Interviewer: The target is bacterial 8-oxo-dGTP diphosphatase: MKHRAQAIVAVHLILRRDDDVLLGLRVNTGWSDGCWHLPAGHLEAGESPLKALVRESAEELGLTVDPAHAELVHLLHYHEAPPRLNLFFQVRQWSGSPVNAEPNKCADLHWFSLRKLPTPLVGYAGAALARLREGTPYSEWAEAGSAAR

The starting antibody Fv is: VH: QVQLVESGGGVVRPGRSLRLSCAASGFTFSDHLMNWVRQAPGKGLEWVAYILNNPTIKYYRDSVKGRFTISRDDSKNTLYLQMNSLRTEDTAVYYCARKGGPSEGDPGFGYAFDVWGLGTTVTVSS VL: DIVMTQSPLSLSVTPGEPASISCRSSQSLLNWEYYNSVDWYLQKPGHSPQLLIYLASRRASGVPDRFSGSGSGTEYTLKISRVEAEDVGVYYCMQQLTNPPTFGQGTKLEIK

Backbone model:
């Protein structure tokens, strides 16, 4: 029996209004707290990436997203053990107005221009957003200092 | 070169106030979440408060909430802790600590207290 | 609040021998990003704390590879493969999964 590679899969919502993207300020999450990030979540058992995106959009932002309006615009391979495959879906149409539905884990929601992203920003999310502007479909990421491990 | 230096500690009676300062150098202060951590004599470490790089967002341990105010002045690279209505149980060495951030490729990026100050001693006694 | 319980609270080790310190949390520290939100700090006598390990298993810059961290969920371990004289001090685990951040009680490591 061959042993196949396994990865953690996460979906990321790039909610767009003209040149702007919606970001949330992480708090009380145990990772990159104090940084801006995209709304995101992991696949659950038996769940496709589009189902996860729709579910996370509702849970985190109170939005209804039609999967037909979700465009996969970037895949980022995150060098970890186990590795992570981060899928980025751009959405330009949705129902509802974004609300902070997880205030214990998100201190603020705000629209930012893709030309003037906030600091500090989760590093791999910033890299993916830069690739979106370039039209590049794939990239790889390792945290600074990962080679020392 | 990355350095945090606390000042403003001293000996005061219960009910009085002190203001601690933490001077930062060698890094982009405005990119970092900042913390106060204290250590009572002969005891372990106890987190007190933190402030985000958005300085309107602050968190406190329950025992100091309403009495202590954390603040920052990014133009002066300085973190502050205003301590009012001091109690004997507030007696401790107070450290400021930087939470690692994305600037400058720091390996402690967003995860841990990667730089600590030298500490300043607060003694509250009657 | 999440309680962090260290064991042992005191440890005497012959130089060159291994040491192991455990930390148990009152609830899982695995976050939504599948990281274990546990740090380890060393406070040498007369000094402020210094970061050793973050996210349970990642060594901070400049930390010797004789230090390693492991664990998941509620059980975490710091290991020193060969203890040296400079390793004396008090070791603390800390969680940052939820506010307030909380430390273990500390483990004092001494040389026999």

Designer: Every structure and binding outcome here is a computed prediction, with nothing measured experimentally.

Interviewer: The first round is R to L at position L:58, numbering each chain sequentially, with H: for heavy, L: for light and no prefix for the target. What happens?

Designer: The arginine forms a salt bridge with E80. Replacing it is expected to reduce affinity sharply. No reliable binding pose emerges, probably because leucine cannot pair with that carboxylate.

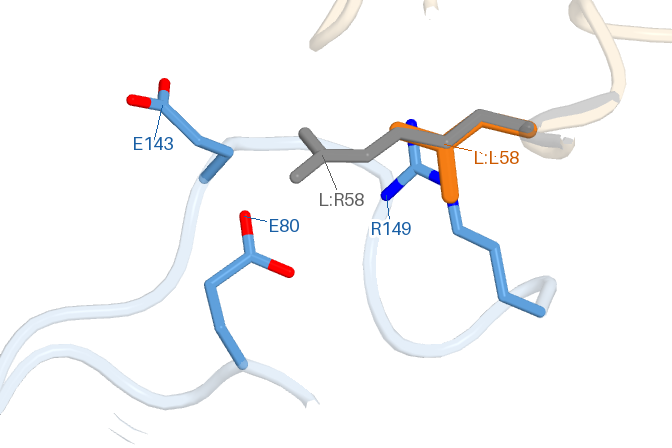
R to L at position L:58, overlaid on the earlier pose, with the old side chain gray, the new one orange and target E80, E143 and R149 blue. Here and below, any dashes link polar atoms that lie close in one sampled model; some don't hold up in repeat predictions, and the text doesn't count them.

Interviewer: Next come P to Q at position H:107, F to Q at H:109, Y to M at H:111 and W to D at L:32.

Designer: H:P107 grazes A144 and G145, H:F109 rests against V122 and E143, H:Y111 packs and hydrogen-bonds with W31, and the L:W32 backbone bonds to H42. The predicted gain is large, making this the running best. In a shifted pose, H:Q107 meets W31, V122 and the G123 backbone, H:Q109 has no stable partner, and H:M111 touches S32. L:D32 forms a salt bridge with K105. The new polar pairings may help, but no mutation is isolated.

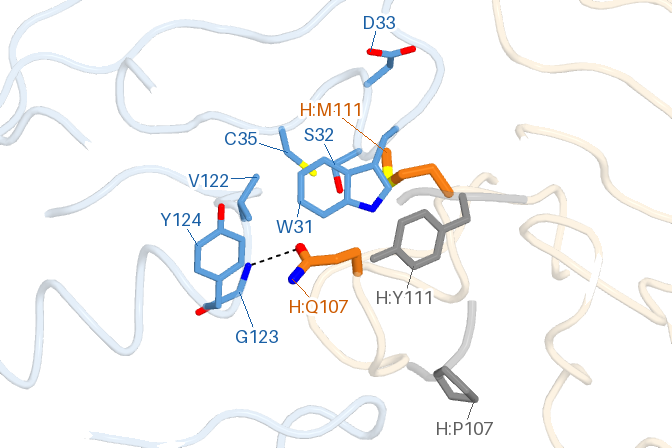
P to Q at position H:107 and Y to M at H:111 near W31, S32, V122 and G123, with the old binder overlaid on the new pose.

Interviewer: What about D to W at position L:32, Y to V at L:35 and L to H at L:97?

Designer: L:D32 pairs with K105, L:Y35 lies against W31 and hydrogen-bonds to E80 and R84, and L:L97 skims N28 to G30. A large loss is predicted. The pose moves, tryptophan meets H42, valine retains only W31, and histidine stays peripheral. Losing those polar links is the likely cost.

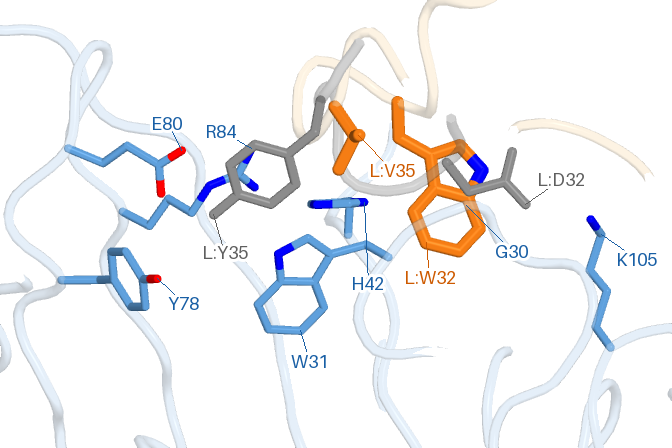
Y to V at position L:35 and D to W at L:32, with W31, H42, E80, R84 and K105.

Interviewer: And G to D at position H:108?

Designer: The glycine has no lasting target contact. Aspartate is expected to reduce affinity greatly. The complex has no dependable pose; perhaps this loop needs glycine's flexibility, or nearby E143 repels the charge.

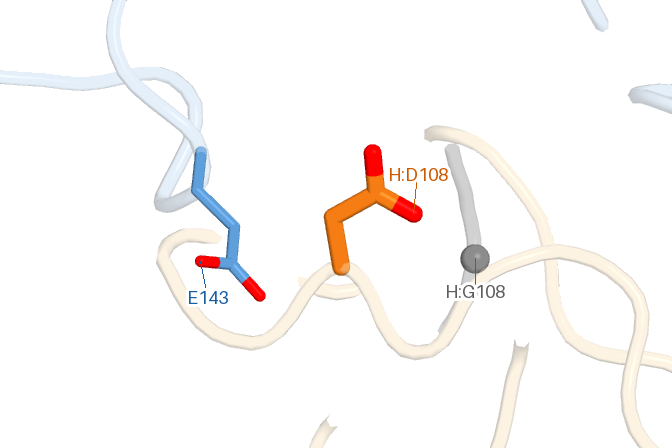
G to D at position H:108 near E143, overlaid on the earlier pose.

Interviewer: Suppose G to D at position H:108 comes with G to D at H:110 and Y to R at L:35?

Designer: Neither glycine holds the target, while L:Y35 contacts W31, E80 and R84. This combination is expected to enhance affinity and becomes the running best. The pose shifts: H:D108 hydrogen-bonds to Y78 and W141, H:D110 stays free, L:R35 pairs with E80, and L:R58 with E143. Like charges remain close, H:D108 to E143 and L:R35 to R84. The accompanying mutations apparently let the loop accommodate H:D108.

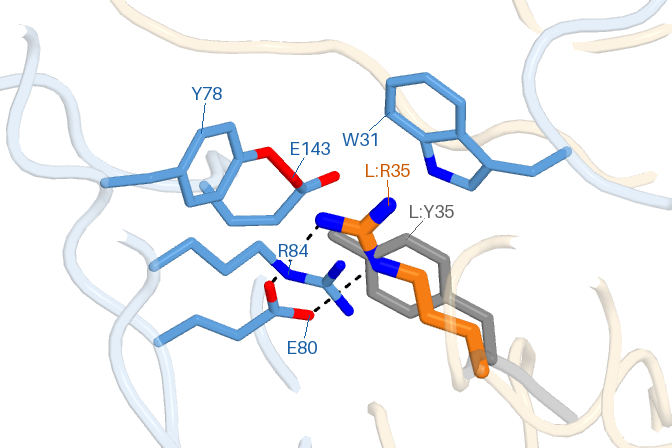
Y to R at position L:35, with W31, E80, R84 and E143.

Interviewer: How does I to T at position H:57 fare?

Designer: Isoleucine sits against A107. Predicted affinity is about unchanged, so the running best stands. Threonine scarcely reaches A107, and hydrogen bonds to T119 and Y78 disappear, possibly offset by new packing on L25 and V27.

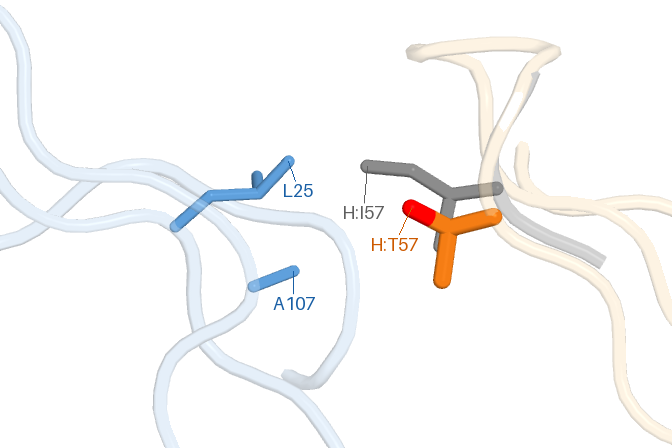
I to T at position H:57, beside L25 and A107.

Interviewer: Now take N to L at position H:53, D to K at H:110, M to L at H:111 and R to W at L:59.

Designer: H:N53 bonds to the T119 backbone and touches P120, H:M111 touches S32, and the others lack steady partners. The result is a predicted loss. H:L53 keeps P120, H:K110 stays free, H:L111 adds W31, and L:W59 reaches A148 and R149. That packing may not repay the lost hydrogen bonds to T119 and Y78.

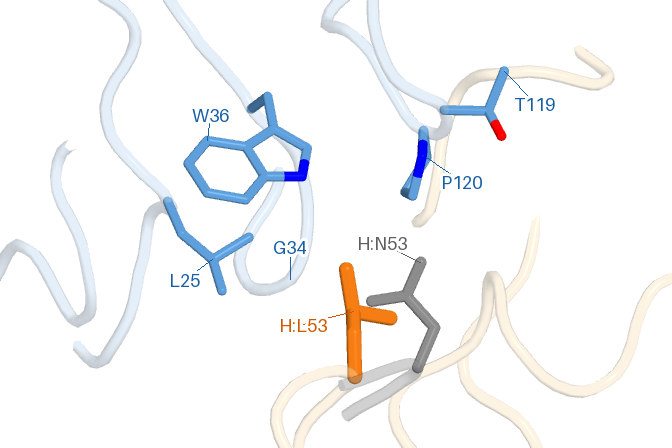
N to L at position H:53, near T119 and P120.

Interviewer: What follows from L to N at position H:52, D to P at H:108, E to Y at L:33 and R to Y at L:35?

Designer: H:L52 nestles against L25, V27 and G34, and H:D108 bonds to Y78 and W141. L:E33 and L:R35 form salt bridges with R26 and E80, respectively. Expected affinity falls steeply. Asparagine loosens and proline disengages, while both tyrosines pack and hydrogen-bond. Giving up the salt bridges and a hydrophobic contact plausibly outweighs what the rings add.

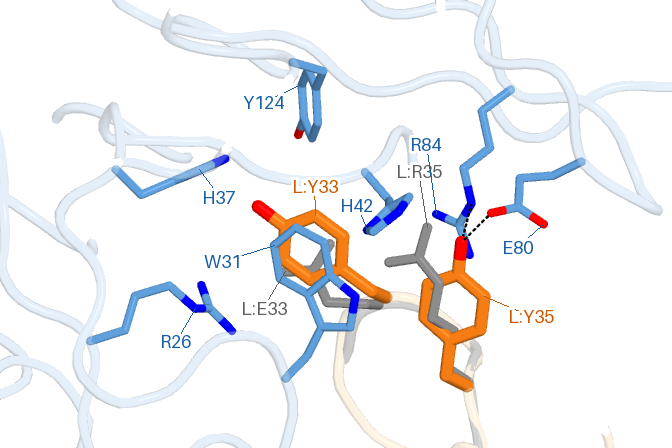
E to Y at position L:33 and R to Y at L:35, with R26, W31, H37 and E80.

Interviewer: Then S to Y at position L:37, S to I at L:57 and A to R at L:60?

Designer: Only L:S37 engages the target, hydrogen-bonding to the G30 backbone. This round brings a large predicted loss. There is no trustworthy pose to inspect, though tyrosine may be too bulky beside G30.

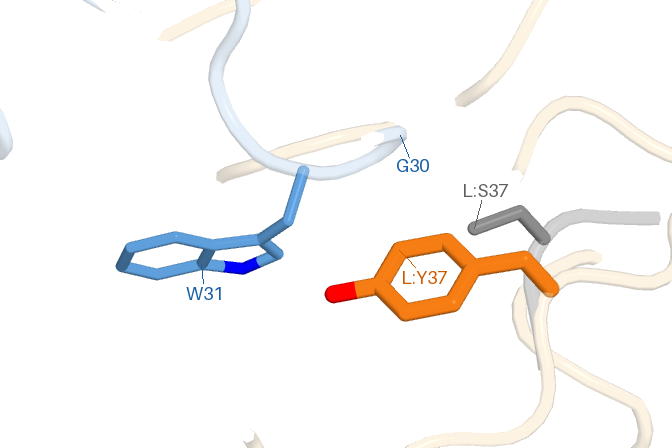
S to Y at position L:37, near G30 and W31.

Interviewer: What of L to F at position H:52, S to D at L:37 and R to G at L:59?

Designer: H:L52 covers L25, V27 and G34, L:S37 bonds to G30, and L:R59 is unengaged. Together the mutations are expected to reduce affinity severely. Phenylalanine loses L25, aspartate hardly meets G30, and glycine brushes G145 and R149. Aspartate lacks serine's hydroxyl donor, which could contribute.

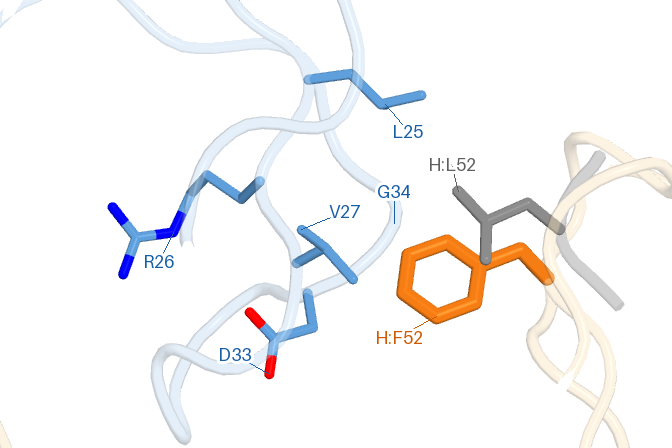
L to F at position H:52, with L25, V27 and G34.

Interviewer: And D to T at position H:106?

Designer: Aspartate leans on W141. The prediction is essentially level, and the mutation is not kept. Threonine loses contact, but H:Q109 picks up W31 and S32, perhaps compensating.

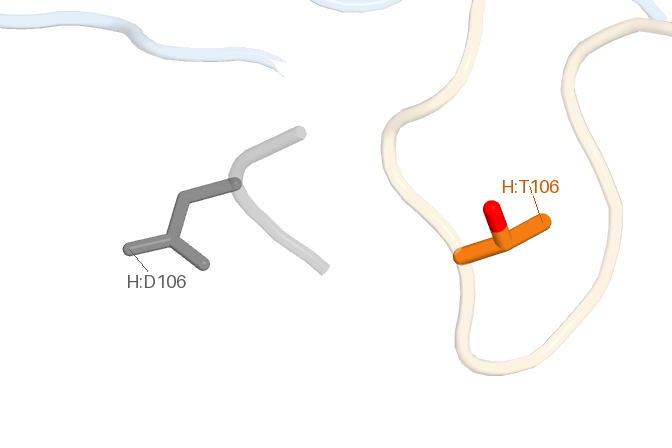
D to T at position H:106, with the old binder overlaid on the new pose and no target residue close enough to draw.

Interviewer: What does K to N at position H:99 do?

Designer: Lysine only just reaches D33. The swap is expected to reduce affinity. Asparagine has no stable contact, although H:Q109 and H:M111 gain some. The contacts don't explain the loss; longer-range attraction to D33 might matter.

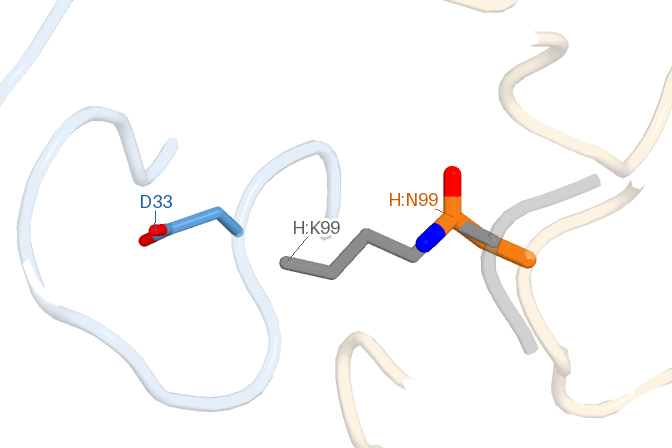
K to N at position H:99, near D33.

Interviewer: Consider P to L at position H:102, S to T at L:37 and L to Y at L:97.

Designer: H:P102 touches P120, L:S37 bonds to G30, and L:L97 skims N28 to G30. A loss is predicted. Leucine adds C35 and tyrosine remains marginal, while threonine touches G30 without the hydrogen bond. That missing bond, with others lost at T119 and Y78, may be responsible.

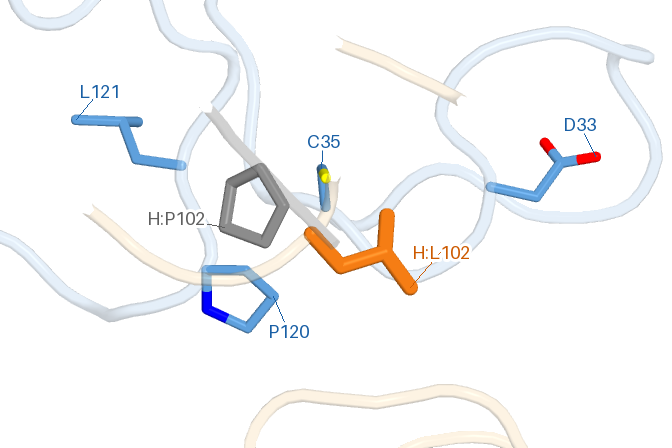
P to L at position H:102, with C35 and P120.

Interviewer: How about D to T at position H:108?

Designer: Aspartate bonds to Y78 and W141 while pressed against E143. Expected affinity holds roughly steady, so aspartate stays. Threonine merely grazes E143 and A144, and L:R58 loses its E143 bridge. Relief from charge repulsion may balance the lost bonds.

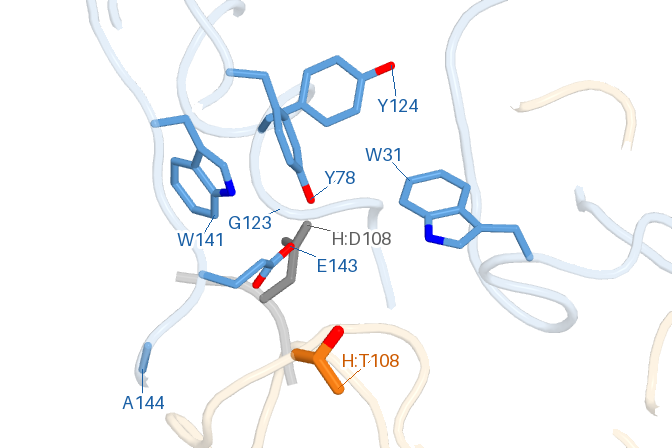
D to T at position H:108, with Y78, W141, E143 and A144.

Interviewer: And Q to R at position L:96?

Designer: Glutamine lightly touches G30 and D33. This mutation is expected to enhance affinity and joins the running best. Arginine's own contacts are equally faint, but H:D108 now packs against Y78 and bonds to the G123 and Y124 backbones, while L:R58 releases E143. The benefit may be indirect, or reflect attraction toward D33.

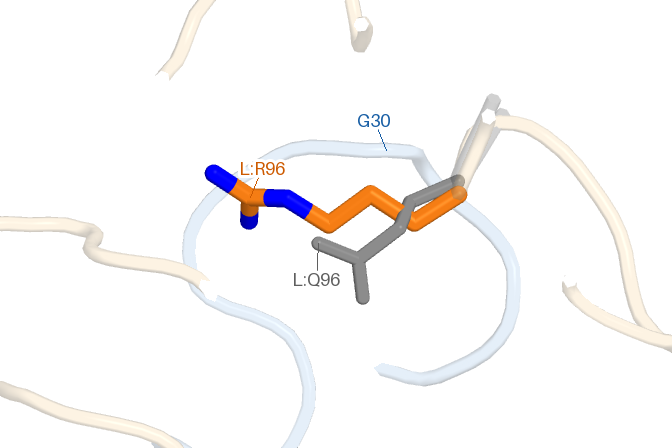
Q to R at position L:96, near G30.

Interviewer: On that background, what does D to T at position H:106 give?

Designer: Aspartate now touches W141 and shares a backbone hydrogen bond with A142. No appreciable change is predicted, and the running best stays. Threonine disengages, while H:Q107 takes up W141 and H:Q109 reaches G123 and E143, suggesting the loop can redistribute its contacts.

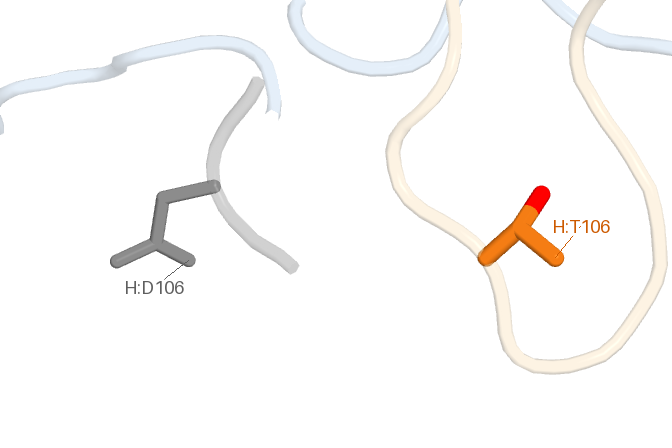
D to T at position H:106, with the old binder placed on the new pose and no target residue within drawing range.

Interviewer: What if D to T at position H:106 accompanies Y to E at L:34 and R to Y at L:35?

Designer: H:D106 contacts W141 and A142, L:Y34 covers I8 and H42, and L:R35 bridges to E80 and E143. Predicted affinity is comparable, so none is carried forward. Threonine lets go, glutamate keeps H42, and tyrosine packs against W31 and R84 while bonding to E80. New H:Q109 contacts and less repulsion from R84 may offset the losses.

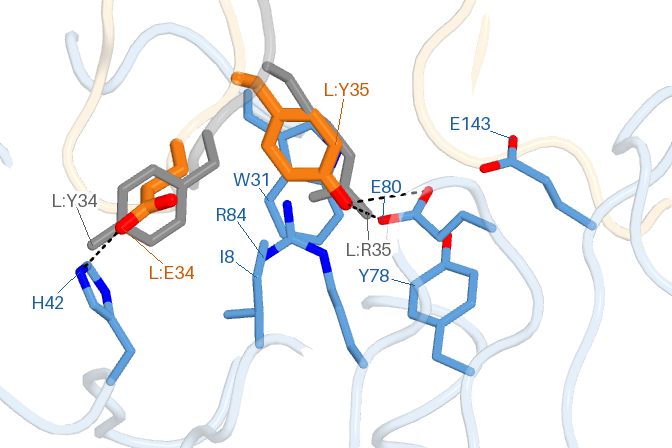
R to Y at position L:35 and Y to E at L:34, with I8, W31, H42, E80 and R84.

Interviewer: Which design comes out best overall?

Designer: The one from round fifteen, with a large predicted gain over the start and a confidently modelled interface. It carries H:Q107, H:D108, H:Q109, H:D110, H:M111, L:D32, L:R35 and L:R96: VH: QVQLVESGGGVVRPGRSLRLSCAASGFTFSDHLMNWVRQAPGKGLEWVAYILNNPTIKYYRDSVKGRFTISRDDSKNTLYLQMNSLRTEDTAVYYCARKGGPSEGDQDQDMAFDVWGLGTTVTVSS VL: DIVMTQSPLSLSVTPGEPASISCRSSQSLLNDEYRNSVDWYLQKPGHSPQLLIYLASRRASGVPDRFSGSGSGTEYTLKISRVEAEDVGVYYCMQRLTNPPTFGQGTKLEIK

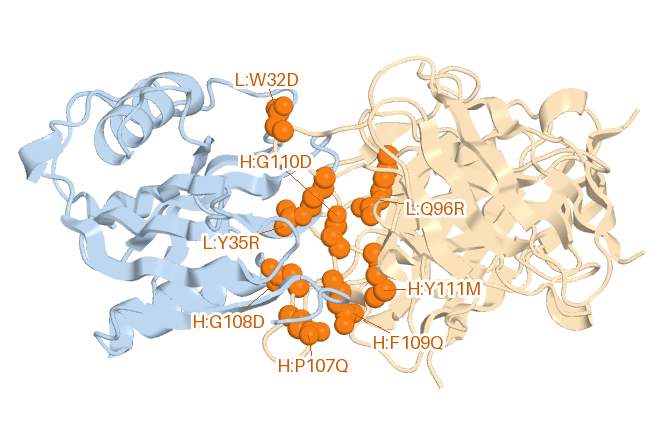
The whole final complex, with the target pale blue, the binder pale orange and side chains that differ from the start as orange spheres.

Interviewer: So what does this target want from a binder?

Designer: The predictions favor complementary light-chain charges: arginine at L:58 for E80, and acids at L:32 and L:33 for K105 and R26. L:35 suits arginine or tyrosine, both reaching E80 while packing against W31. Positive side chains at H:99 and L:96 are also favored near D33, despite little direct contact.

They also favor a small serine at L:37 and asparagine at H:53 for backbone hydrogen bonds, and leucine at H:52 against L25 and V27. Those preferences, like the ones at L:32, L:33 and L:35, come from combined mutations and are less certain.

The heavy loop facing W141 is more adaptable, tolerating threonine at H:106 or H:108, though aspartate at H:108 depends on its context. To preserve predicted affinity, avoid trading the salt bridges at L:32, L:33 and L:58 for hydrophobic bulk, or crowding G30 from L:37.